The target is an antitoxin VbhA domain-containing protein from Pseudomonas.

Target sequence: MECKKDTAAMLEWRSRYLAEGILHEEDYDQALRSAEALEHSGVISASEWIEMVRLANTALLKLR

Starting binder: SPYTRKEIRRVVVEVLDVVLEALRFGNKTFEELKEEVRDIVEEYGVDVDDMLESAEEMGPMSNPVWGSKLIKVLKEVKKDQ

Modelled complex:
Amino acid sequence: MECKKDTAAMLEWRSRYLAEGILHEEDYDQALRSAEALEHSGVISASEWIEMVRLANTALLKLR
Amino acid sequence: SPYTRKEIRRVVVEVLDVVLEALRFGNKTFEELKEEVRDIVEEYGVDVDDMLESAEEMGPMSNPVWGSKLIKVLKEVKKDQ
Repeated sequence: MECKKDTAAMLEWRSRYLAEGILHEEDYDQALRSAEALEHSGVISASEWIEMVRLANTALLKLR
Repeated sequence: SPYTRKEIRRVVVEVLDVVLEALRFGNKTFEELKEEVRDIVEEYGVDVDDMLESAEEMGPMSNPVWGSKLIKVLKEVKKDQ
């Protein structure tokens, strides 16, 4: 059985930007630019990029 | 619309989340996606032109996979109003 694994880059990005599951408004653009840079450089796949943006959105919208 | 710039951006992010889900799973027609986005826009009552402006200001909107899709869906919702 194959299990999905997060890459080290994705885990490091989560640790940097999504502390305590929260992403403040002033940090959102930088978090997304960082994720975009990782995908552009080939460190993460497009699928991982989409997942990271969804995680950032969840963290930003938590207080809706 | 009485919404602040920050509040408009939050609605855009909610719409973006729906677009990203559709791209990830690939099992939603464009018309289905448009209807879901329209429902969100109507629920909040936010001006679609304000949403388009906000979407263009976001740093990741240059991504051809989902940024153009977000803009396209919002433009189609505007046309249906």

Every structure and verdict on binding here comes from a computed prediction, and none from measurement.

Problem: Round 1 makes K6R in the binder's first helix and N63R in a loop. How does this compare with the start?

Solution: The pair is predicted to be harmless but no better, so the start remains the parent, the design each round builds on. Arg6 adds a salt bridge to target Glu25, while Arg63 leaves target Trp49 for Glu36. A gain and a loss may cancel.

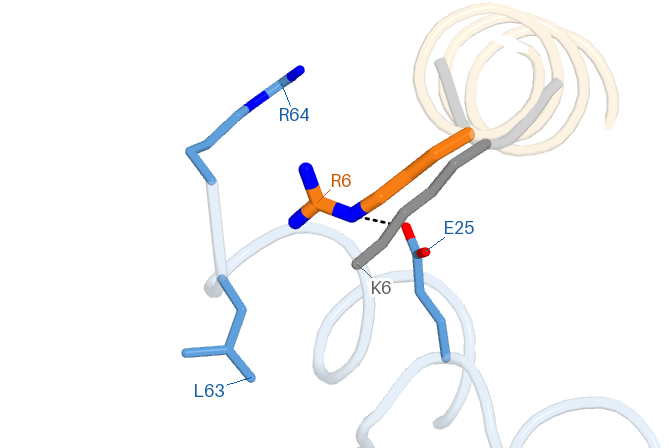
K6R is shown with the old side chain gray, the new one orange, and target Glu25, Leu63 and Arg64 blue. Here and below, any dashes link polar atoms that lie close in one sampled model; the text follows the consensus of the predictions, so the two can differ.

Problem: What happens in round 2, with D17M in helix 1 and P60V in the loop?

Solution: These mutations are predicted to be very harmful. In the parent, Asp17 forms a salt bridge with target Arg54, and Pro60 rests against target Leu32. Methionine cannot supply that charge, a plausible cause, though the variant has no reliable pose to inspect.

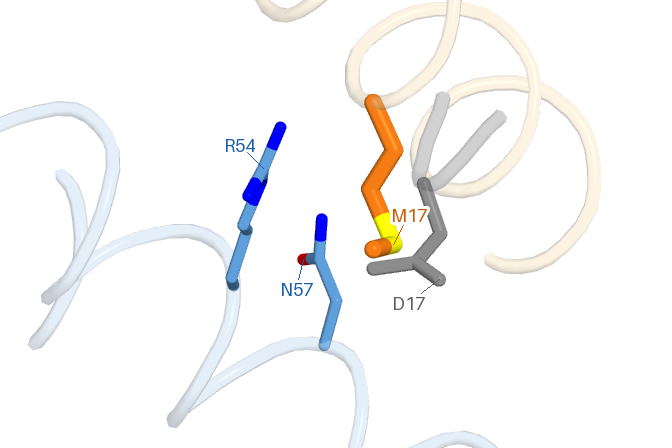
D17M is shown beside target Arg54 and Asn57.

Problem: Round 3 tries R9Y in helix 1 and Y44D in helix 2. What do you expect?

Solution: The combination is predicted to be harmful, and its placement is uncertain. Binder Tyr44 only grazes target Arg64, so the likelier cost is losing the salt bridge from binder Arg9 to target Asp29.

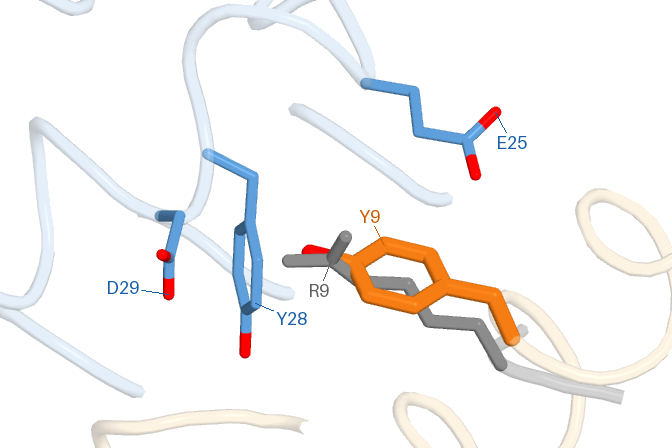
R9Y appears with target Glu25, Tyr28 and Asp29.

Problem: How does helix 1 take R9V and V13L in round 4?

Solution: Together they are predicted to be severely harmful, leaving no dependable model of the complex. Position 9 again loses its charge. Binder Val13 nestles among target Tyr28, Asn57, Leu60 and Leu61, where a longer leucine may not fit.

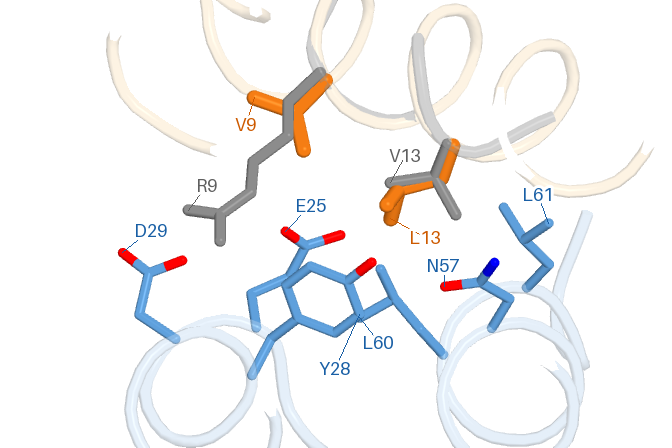
V13L and R9V are laid onto the parent's pose, near target Tyr28, Asp29, Asn57, Leu60 and Leu61.

Problem: Round 5 moves along helix 1 to R24L and F25Y. Better or worse?

Solution: This variant is predicted to be very helpful and becomes the parent. Binder Arg24 pairs with target Glu51 but also sits near the positive target residues Lys4 and Arg54. Leu24 instead lies against target Ile50 and Glu51, probably relieving repulsion while burying nonpolar surface. Binder Tyr25 just brushes target Arg54, and binder Glu14 gains contact with target Leu61. Neither mutation is tested alone.

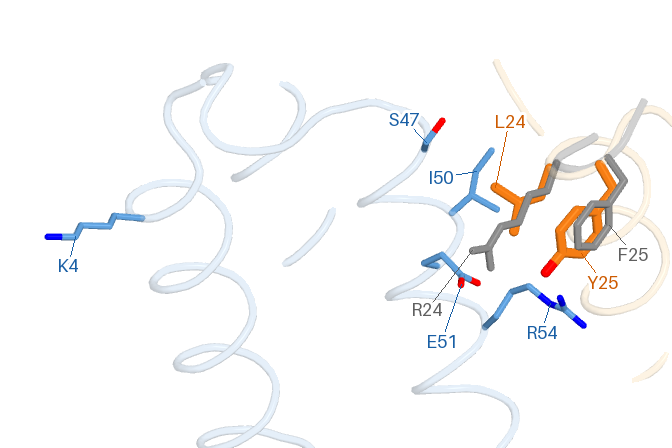
R24L and F25Y are drawn with target Lys4, Ile50, Glu51 and Arg54.

Problem: What do two aromatics in helix 1, L20W and E21Y, do in round 6?

Solution: They are predicted to be very harmful, and no trustworthy pose emerges. The parent's Leu20 fits against target Ile50, Val53 and Arg54, and its Glu21 also touches that arginine. Tryptophan may be too bulky for the patch.

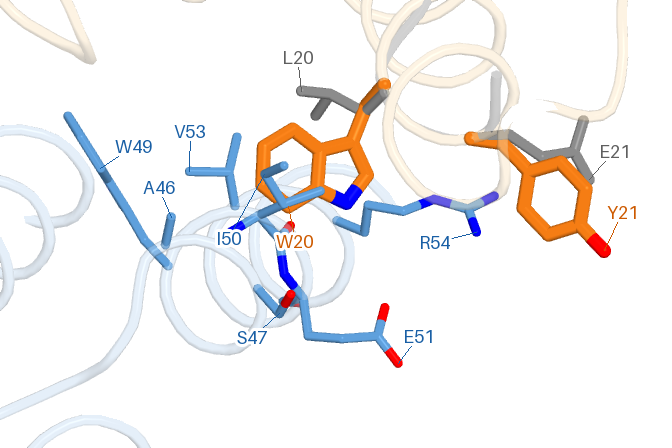
L20W and E21Y are overlaid on the parent's pose, with target Trp49, Ile50, Val53 and Arg54.

Problem: Round 7 combines R9Q with V13Y. How does it fare?

Solution: The result is predicted to be strongly harmful, with the binder's position unresolved. Glutamine can hydrogen-bond but cannot form a salt bridge to target Asp29, and tyrosine may overfill the space of binder Val13. Either could be responsible.

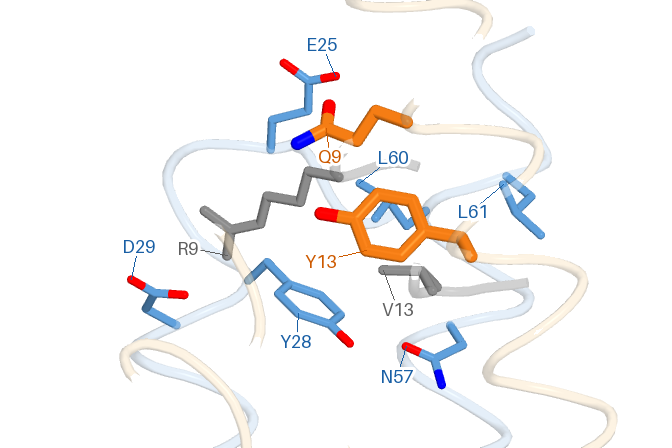
V13Y and R9Q are shown among target Tyr28, Asp29, Asn57, Leu60 and Leu61.

Problem: What comes of K6R with the loop mutation G59P in round 8?

Solution: The pair is predicted to be helpful, and both mutations carry forward. Binder Arg6 again bridges to target Glu25. Where Gly59 scarcely reaches target Asp29, Pro59 presses on both Asp29 and Arg33 of the target, and may stiffen the loop. K6R brings no net gain in round 1, which points toward the proline without proving its role.

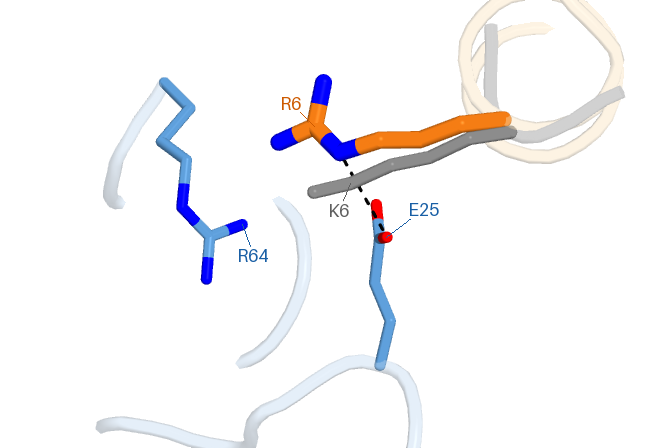
K6R is drawn near target Glu25 and Arg64.

Problem: Round 9 makes R10E and Y25F, both in helix 1. Which way does it go?

Solution: The change is predicted to be harmful. Binder Arg10 forms a salt bridge with target Glu25 and hydrogen-bonds to the target backbone at Leu60, Leu61 and Leu63. Glu10 keeps only the packing against Leu61. That loss seems to outweigh both the relief of repulsion from target Arg64 and its new bridge to binder Glu14. Position 25 stays marginal with either ring.

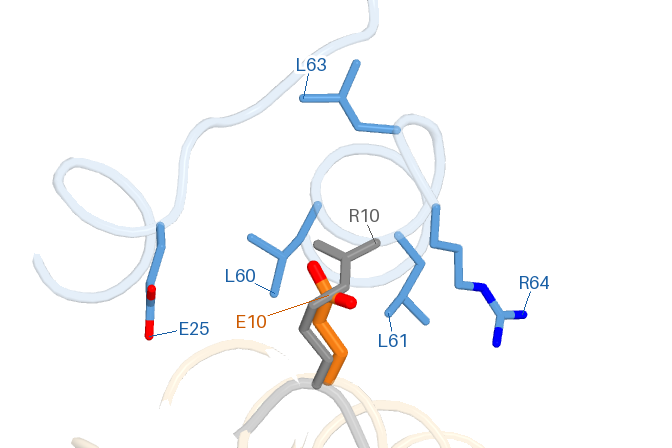
R10E appears with target Glu25, Leu60, Leu61, Leu63 and Arg64.

Problem: What about L20E and N63L in round 10?

Solution: These are predicted to be very harmful, yielding no credible pose. Glutamate would put a charge against the nonpolar target residues Ile50 and Val53, which is usually costly. Replacing binder Asn63, which touches target Trp49, may contribute.

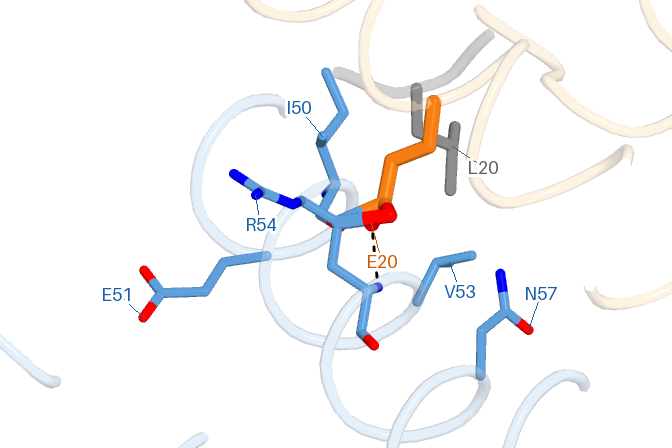
L20E is shown with target Ile50, Glu51, Val53 and Arg54.

Problem: Round 11 shortens two side chains with R10A and E21N. What follows?

Solution: The shortening is predicted to be severely harmful, and the complex cannot be modelled with confidence. Alanine cannot make binder Arg10's hydrogen bonds to the target backbone, and Asn21 may fall short of target Arg54.

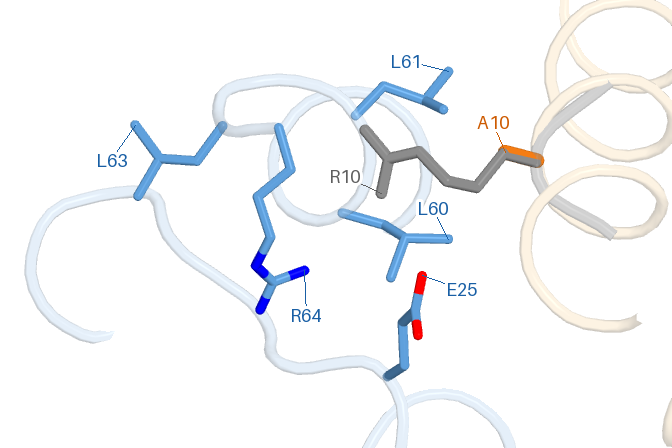
R10A is laid onto the parent's pose beside target Glu25, Leu60, Leu61 and Leu63.

Problem: How do D17E and P60A perform in round 12?

Solution: They are predicted to be harmful. Binder Glu17 keeps the bridge to target Arg54 and adds a hydrogen bond to target Asn57. Binder Ala60 meets target Leu32, and binder Trp66 reaches target Ile50. These apparent gains do not explain the outcome.

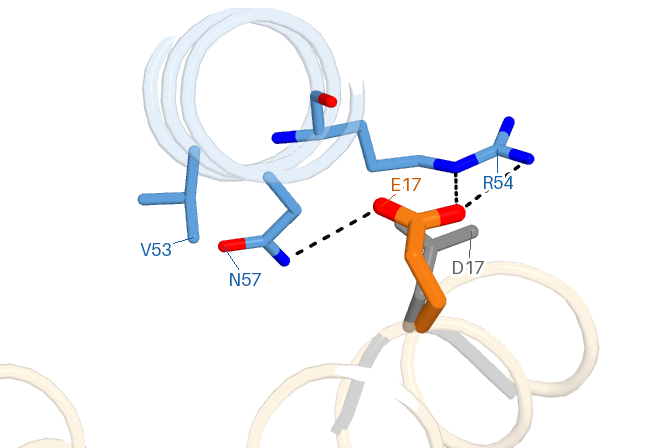
D17E is drawn with target Val53, Arg54 and Asn57.

Problem: Round 13 introduces E14Y in helix 1 and P59R in the loop. What is your guess?

Solution: The mutations are predicted to be harmless, without benefit, so the parent stays. Position 14 only skims target Leu61 either way. Arg59 gives up proline's contacts with target Asp29 and Arg33, perhaps offset by binder Met61 reaching that aspartate and binder Asp17 settling against target Asn57.

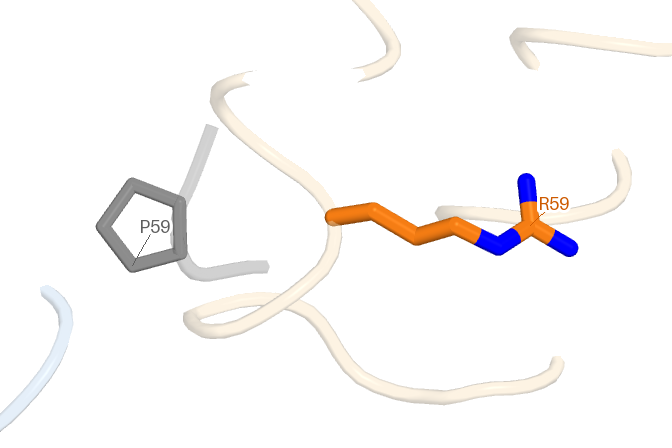
P59R is shown with the parent laid onto the new pose and no target residue close enough to draw.

Problem: What happens when round 14 pairs P60F in the loop with W66V in helix 4?

Solution: The exchange is predicted to be helpful and gives a new parent. Binder Pro60 has no consistent contact by now, whereas Phe60 covers target Leu32 and Trp49, and the smaller Val66 still touches that tryptophan. Better coverage of this hydrophobic patch is a likely explanation. Elsewhere, binder Arg9 takes over the bridge to target Glu25 from Arg10, which also loses its hydrogen bond to target Leu61. Binder Asp17 gains one to target Asn57.

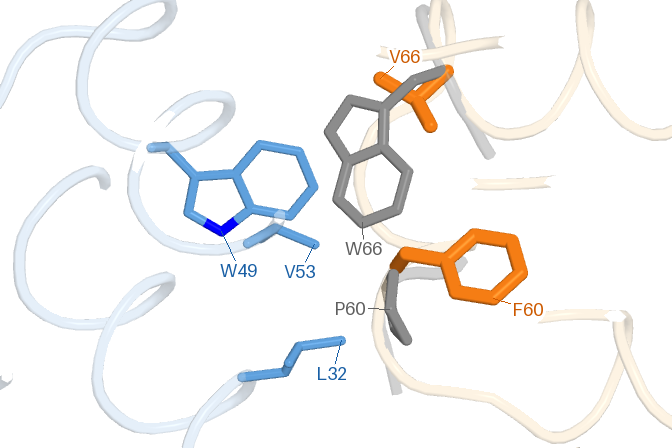
P60F and W66V appear beside target Leu32, Trp49 and Val53.

Problem: Round 15 tests R9M with D17E. Where does it land?

Solution: This pairing is predicted to be very harmful. Met9 touches target Glu25 and Leu60 but forfeits arginine's salt bridges to target Glu25 and Asp29. Glu17 retains aspartate's polar links, while binder Leu20 loses target Ile50. The lost charge is a natural suspect, although D17E also features in harmful round 12.

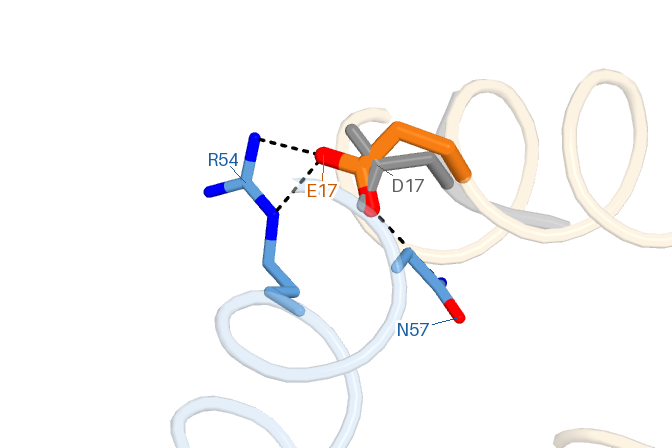
D17E is shown next to target Arg54 and Asn57.

Problem: What is the effect of R6Q and L24Y in round 16?

Solution: The two are predicted to be harmful. Gln6 still touches target Glu25 but no longer complements its charge. Tyr24 keeps target Ile50 and loses Glu51, suggesting that the ring fits less well than leucine.

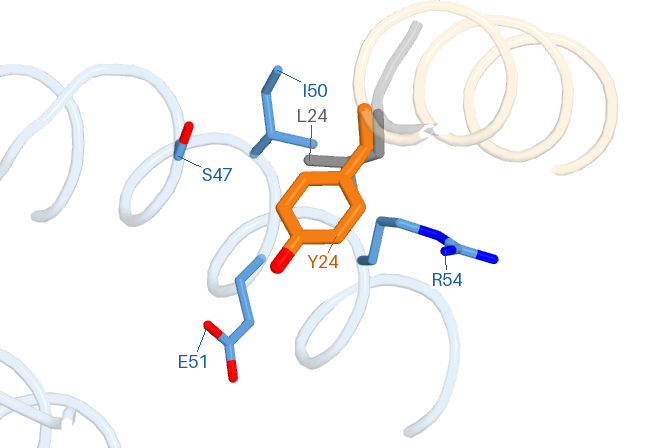
L24Y is drawn with target Ser47, Ile50, Glu51 and Arg54.

Problem: Round 17 brings D17N and L20F. How do they compare with the parent?

Solution: They are predicted to be strongly harmful. Asn17 keeps the hydrogen bond to target Asn57 but cannot form a salt bridge with target Arg54, which pairs with binder Glu21 instead. Phe20 extends to target Trp49, yet binder Glu14 and Leu24 lose contacts, as if the larger ring displaced the helix.

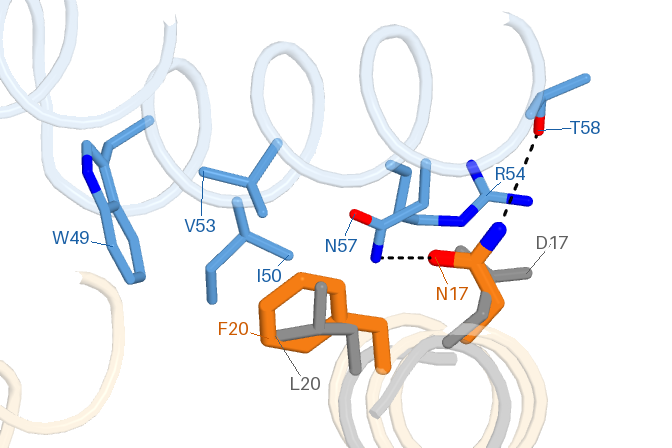
L20F and D17N appear among target Trp49, Ile50, Val53, Arg54 and Asn57.

Problem: What do R6Y and E21Y do in round 18?

Solution: Together they are predicted to be harmless, about level with the parent, which is retained. Tyr6 still lies against target Glu25, and Tyr21 against target Arg54. This tolerance suggests that L20W is the main trouble in round 6.

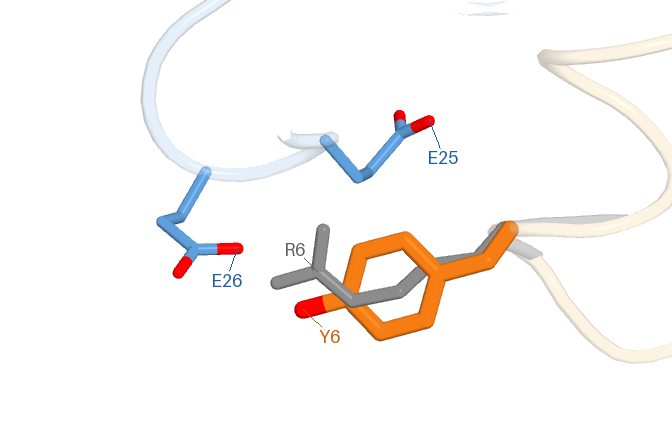
R6Y is shown with target Glu25 and Glu26.

The best design comes from round 14 and carries K6R, R24L, F25Y, G59P, P60F and W66V. It is predicted to be far better than the start, with a confidently modelled interface.

Final binder: SPYTRREIRRVVVEVLDVVLEALLYGNKTFEELKEEVRDIVEEYGVDVDDMLESAEEMPFMSNPVVGSKLIKVLKEVKKDQ

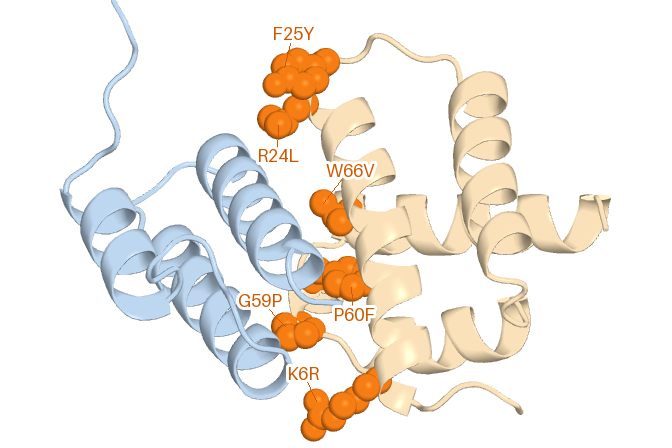
The whole final complex shows the target in pale blue, the binder in pale orange, and side chains that differ from the start as orange spheres.

What, then, does this target want? Along binder helix 1, the predictions favor Arg9 facing target Glu25 and Asp29, Arg10 hydrogen-bonding to the target backbone at Leu60 and Leu63, and the short, acidic Asp17 engaging target Arg54 and Asn57. Alongside these they favor modest aliphatic side chains: Val13 among target Tyr28, Leu60 and Leu61, and Leu20 and Leu24 around target Ile50. In the loop and helix 4, they favor Phe60 together with Val66 over the target's Leu32 and Trp49 patch. Binder positions 6, 14, 21 and 59 tolerate some variation.

Because the mutations come in pairs, the warnings are inferences. The predictions disfavor removing either arginine at 9 or 10, lengthening or neutralizing Asp17, enlarging Val13 or Leu20, placing an acid at 20, and putting arginine at 24 beside the target's positive charges.